# Minibinder substitutions against a Sphingomonas DUF2285 protein

The target was a DUF2285 domain-containing protein from Sphingomonas.

Target sequence: MTAATPAWDARLFFDSATDPSVLACDIVGDDPEGFDLARVGCFSAVLRGDDPVEHVLLSDGLHRLRLDVRGGTVTHAPVCFRFVFDGLRKIDAPLLTLQRLVAVGRRGVLPLGLFAAERRAERWIAALRALDAREAGASQRDVAETLFGADRVRADWAGSSDYLRSQVRRMLAFGTRMRSGGWRALLAGTG

Starting minibinder: MFELKINFKGTPSDPGKDAFVQAFFFLLLIYEDQAKKGKMSEEEFLELLKQVKEAFEEYEKEKKK

Computed backbone of the complex, before any changes:
Amino acid sequence: MTAATPAWDARLFFDSATDPSVLACDIVGDDPEGFDLARVGCFSAVLRGDDPVEHVLLSDGLHRLRLDVRGGTVTHAPVCFRFVFDGLRKIDAPLLTLQRLVAVGRRGVLPLGLFAAERRAERWIAALRALDAREAGASQRDVAETLFGADRVRADWAGSSDYLRSQVRRMLAFGTRMRSGGWRALLAGTG
Amino acid sequence: MFELKINFKGTPSDPGKDAFVQAFFFLLLIYEDQAKKGKMSEEEFLELLKQVKEAFEEYEKEKKK
């Protein structure tokens, strides 16, 4: 019932696809030349709850930038941000996020040159799609091709190593655990 | 109560699926943190996911036309 801890640790998939550290931003006023969400030319999502924090994601599908914004809203007008860092512990990632944010403010797009080649490890999505395919009759080999690519499966599926088969089984077990959350319908592609 | 604003904008590749996946993980990470603090229920999280799905479906319809 309780999700098993770490043998099928979602963090293995997150770590290969996880954003840089979240940058804390304080709005200190309006600024016609400041950060203007309306000029951002890629995907954006802003989530606000009862706390006075806007959780912001910017993404071009290959790269992402995460902000937590306090002291106002980024959704109405250009704003002036203040950034506060306490000490030097664990600041490398938010500093990189800040560099990327500055570039977004100047260009309106995520700066490709400031990102390393990123892995697009959407394995949770793939796991749920693999479960749907299995229920429709797809073989485990078909699922492995979806997850790892036909070239890798052609090379490794029939070998003496059980690695790919074990990964497919782990992915299907993970997908089964996540299905109960109701979010699998979002991944099935049905409208 | 949570308010979510989503804007799917085009990019040079087929980025809608990648941005959708990143929006999904964005909400999941927020949910894990907020649920620990007692500030977001599973029901609220699922409602936000539904909004992401609906926004993505609208984006997909627009691309097919």

All structures and binding effects described here came from computation rather than measurement.

## Charged contacts and the patch at target F43

Step 1, D18->R/K39->E, ranked lower than the starting design. Binder D18, in the first helix, had rested on target G61 near the like-charged E122, while K39, in a binder loop, had formed a salt bridge with target D51. The variant could not be placed reliably on the target. Turning that bridge into a pair of acids was a plausible liability, although the two charge reversals were not tested separately.

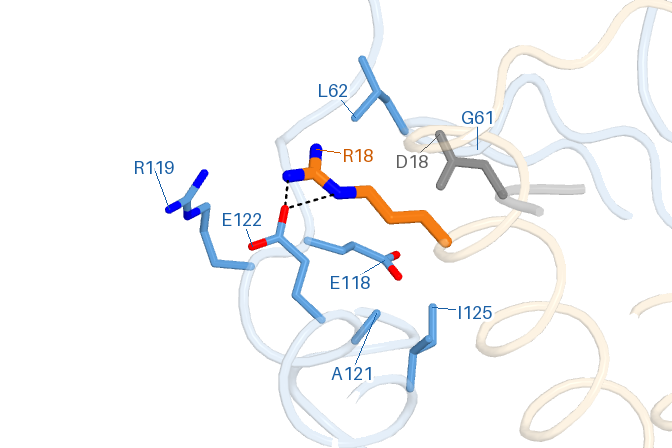
D18->R near target G61, R119 and E122, with the old side chain in gray, the new one in orange and the target in blue. Here and below, any dashes link polar atoms that lie close in one sampled model; a bond that most other predictions lack is treated as absent in the text.

In step 2, I6->Q was predicted to impair binding. I6 sat in the binder strand that paired with the target's sheet, its side chain against target F43. With glutamine there, no dependable pose emerged. A polar amide probably made a poor partner for the aromatic ring, and it also favors a strand less than isoleucine does.

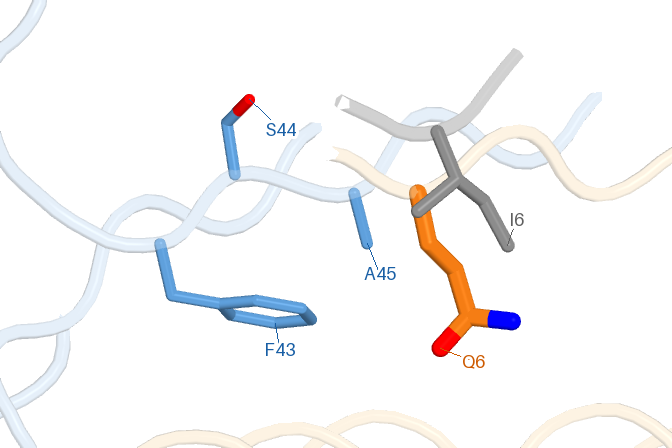
I6->Q beside target F43, S44 and A45.

Step 3, F8->Y, was far superior by the score and became the current lead. This loop residue, just past the binder strand, lay against target F43 with or without the hydroxyl, but the pose moved. Binder K9 gave up its hydrogen bond to the backbone of target V40 and its contacts with G41 and C42. Instead, binder T11 and P12 settled on target G41, and binder F20 reached F43. The gain may have come from this reseating, since the hydroxyl had no evident partner.

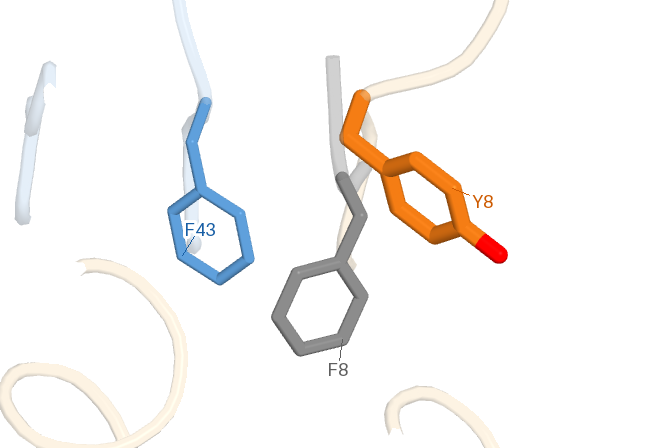
F8->Y at target F43, with the old binder superimposed on the new pose.

## The far end of the first helix

Step 4, L28->N/E32->A, outperformed the current lead in silico and replaced it. Both helix residues had been lying against target W183. In the shifted pose, N28 hydrogen-bonded to the backbone of target L12 and contacted L12 and F14, while A32 only grazed target A17. Binder V21 and F24 left target W124, with V21 now touching I125 and F24 touching W8. An amide able to satisfy a backbone group, or the removal of an acid from an aromatic surface, could each have helped.

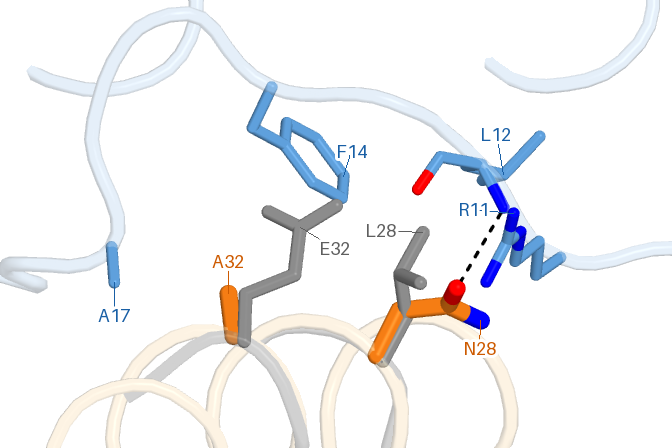
L28->N/E32->A near target L12, F14 and A17, with the old binder overlaid on the new pose.

Step 5, N7->S/A32->E, was computed to be unfavorable. Serine preserved the main-chain hydrogen bond between binder position 7 and target S44. The restored glutamate hardly reached target R170, and as the pose changed, binder N28 lost its bond to target L12. Since the strand pairing survived, the glutamate was the likelier cause, though this pair could not establish that.

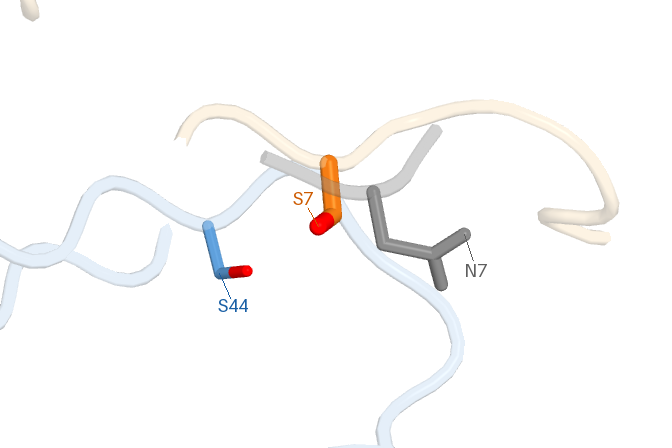
N7->S opposite target S44.

## Around target L47 and R64

Step 6, L4->W/F26->Y, ranked far lower than the current lead. Binder L4, in the strand, had covered target L47, and F26, in the first helix, had nestled among target L47, H55, V56, L57 and R66. The variant had no trustworthy pose. The bulky indole may have crowded the surface around L47, or the added hydroxyl may have fitted poorly in the snug F26 site.

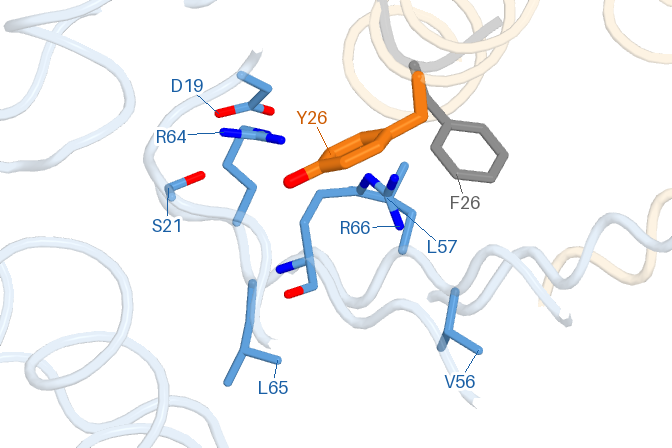
F26->Y near target V56, L57 and R66, with the variant superimposed on the earlier design's pose.

In step 7, F2->W/Q22->D was predicted to improve binding, and it became the current lead. Near the binder's N-terminus, tryptophan kept the phenylalanine's contacts with target L47 and G49 and extended them to R48. In the first helix, Q22 had hydrogen-bonded to target S59 and the G61 backbone while leaning on R64. D22 retained the S59 bond and formed salt bridges with target R64 and R120.

The pose also adjusted, bringing binder V21 back to target W124, F24 to W183 and F26 to A45, while D18 was no longer close to target E122. A carboxylate between arginines made good chemical sense, but so did the broader ring, and neither could be credited alone.

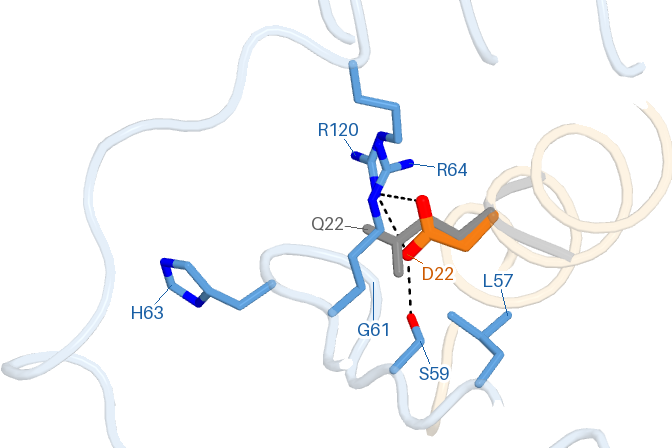
Q22->D among target S59, R64 and R120, with the old binder overlaid on the new pose.

## The flanks of the first helix and the N-terminus

Step 8, N7->S/N28->E, ranked about level with the current lead and was not retained. S7 again maintained the backbone bond to target S44. Binder N28 by now only brushed target F14 and F174, whereas E28 lay against F174 and R177 and formed a salt bridge with the arginine. That serine was tolerated here added to the suspicion that E32 had been the problem in step 5.

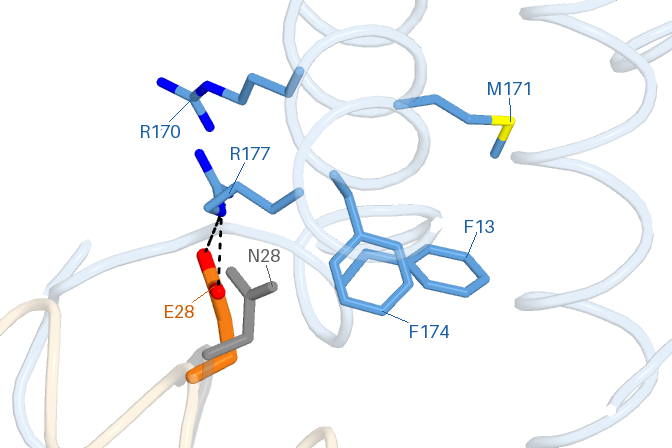
N28->E near target F174 and R177.

Step 9, A19->V, was computed to be essentially neutral, so alanine stayed. Valine kept this helix position's contact with target F43 and also touched S59 and D60. There was evidently room for it, but the added contact was with polar residues and may have been offset by valine's weaker preference for a helix.

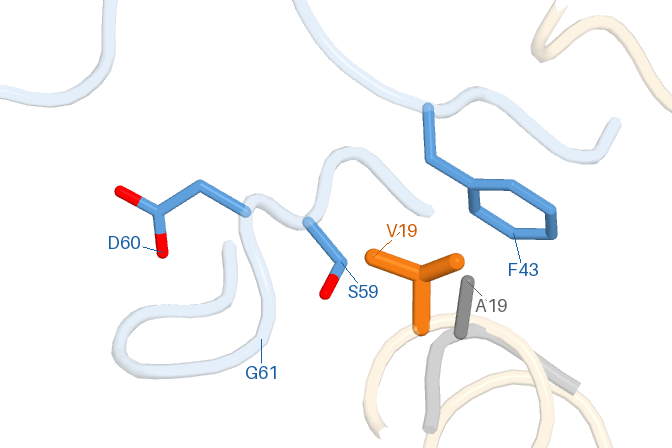
A19->V beside target F43, S59 and D60.

Step 10 tested N28->E alone, and it was neither superior nor inferior by the score. The glutamate again contacted target F174 and paired with R177, in place of the asparagine's glancing contacts. Perhaps this bridge at the rim gained no more than it cost to strip water from the charges. With step 8, the result suggested that N7->S made little difference too. N28 was kept.

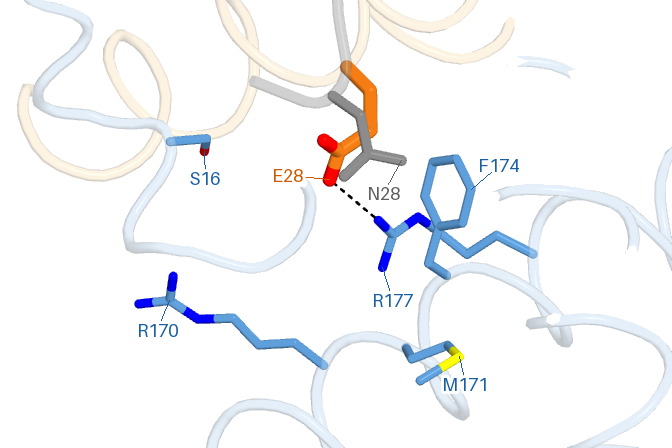
N28->E with target R170, F174 and R177.

In step 11, M1->G/A23->L left predicted binding about unchanged and was set aside. The binder's first residue hydrogen-bonded to target D50 through its backbone, which glycine did as well as methionine. In the helix, L23 added target L57 to the alanine's contact with F43, but binder F26 lost touch with target A45, so one hydrophobic contact may simply have replaced another.

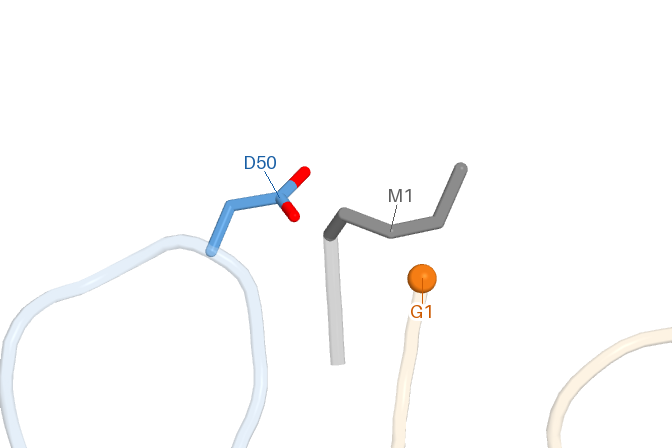
M1->G next to target D50.

Step 12, M1->P, performed much like the current lead in silico and was not adopted. Proline lost the backbone bond to target D50 and only skimmed R48, G49 and D50. The pose shifted, and binder Y8 came away from target F43. The terminal bond therefore looked dispensable, as did Y8's direct contact, in keeping with an indirect benefit from tyrosine in step 3.

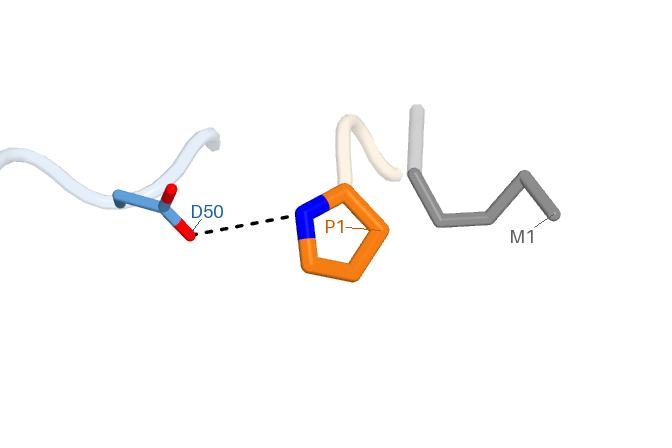
M1->P next to target D50.

## The first helix against target R120 and W124

Step 13, F25->G, underperformed the current lead in silico. Binder F25 had packed against target W124, which glycine could scarcely reach, and in the altered pose binder F24 also lost target W183. The substitution removed an aromatic contact and put a flexible residue in mid-helix, both probable costs.

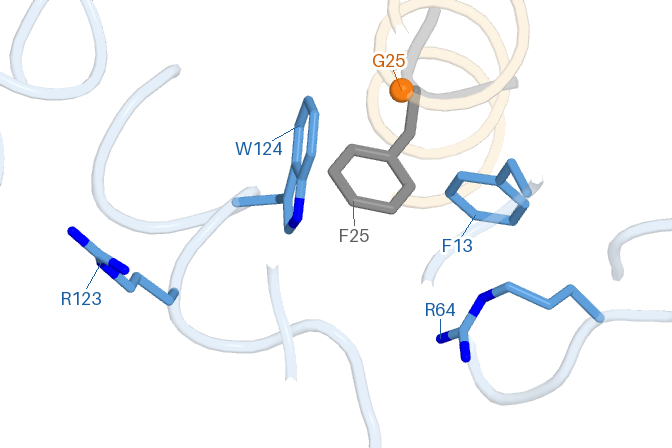
F25->G near target R123 and W124.

Step 14, W2->L/D18->E, was far inferior by the score. Binder L2 held on to target L47 but no longer covered R48 or G49. Binder D18 had been forming a salt bridge with target R120; the longer E18 stayed on G61 but lost that bridge, and the pose moved. These conservative-looking substitutions thus gave up contacts at separate sites, and their shares of the drop could not be told apart.

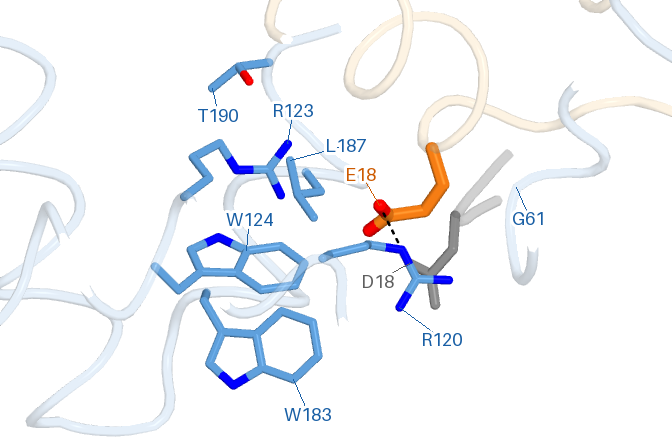
D18->E near target G61 and R120.

Step 15, F24->M/A32->L, ranked roughly even with the current lead, which stayed in place. Binder F24 had lain against target W124, F174 and W183. Methionine kept W183 and exchanged the others for M178 and L186, suggesting that a flexible hydrophobic chain could also serve here. Binder position 32 remained marginal, trading a faint contact with target F14 for faint ones with S16 and R177.

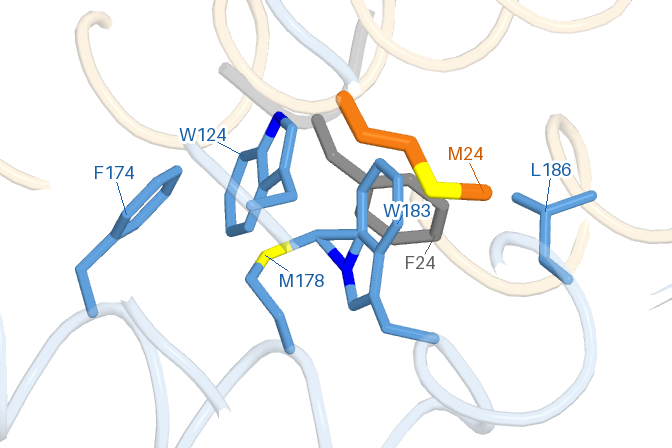
F24->M among target W124, F174, M178, W183 and L186.

## What the target wanted from a binder

The best design overall came from step 7 and carried F2->W/F8->Y/Q22->D/L28->N/E32->A. It ranked far higher than the start, and its interface was predicted with confidence.

Its sequence was: MWELKINYKGTPSDPGKDAFVDAFFFLNLIYADQAKKGKMSEEEFLELLKQVKEAFEEYEKEKKK

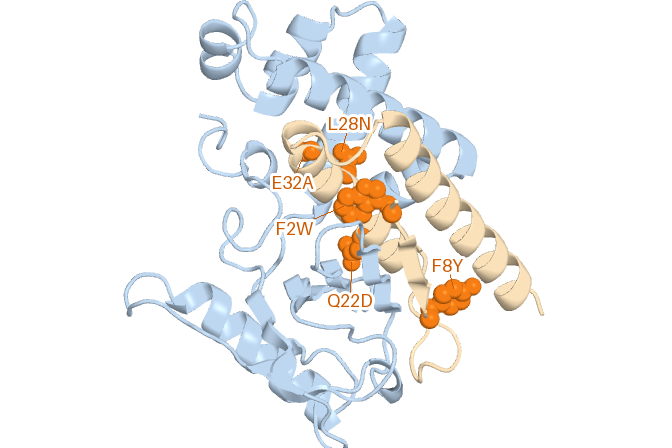
The whole final complex, with the target in pale blue, the binder in pale orange and side chains that differ from the start as orange spheres.

The predictions favored a binder strand whose backbone at positions 3, 5 and 7 paired with target R48, V46 and S44. Beside it, they favored hydrophobic cover for target F43 and L47, supplied by binder W2, L4, I6, F20 and F26, together with tyrosine at position 8. Along the first helix, the preferred arrangement placed binder F25 on target W124, a sizeable hydrophobic residue at position 24 on target W183, and aspartates at 18 and 22 facing target R120, with D22 also reaching R64 and S59. Binder K39 complemented target D51. Several of these preferences rested on paired substitutions or on modelled contacts alone.

Binder positions 1, 7, 19, 23 and 28 tolerated the alternatives to the final residues that were tried, but extra contacts there brought no predicted gain. The clearest things to avoid were glutamine at position 6 and glycine at 25. Paired substitutions also argued for caution over enlarging L4 or F26, shrinking W2, lengthening D18, reversing the charge at 18 or 39, and restoring an acid at 32.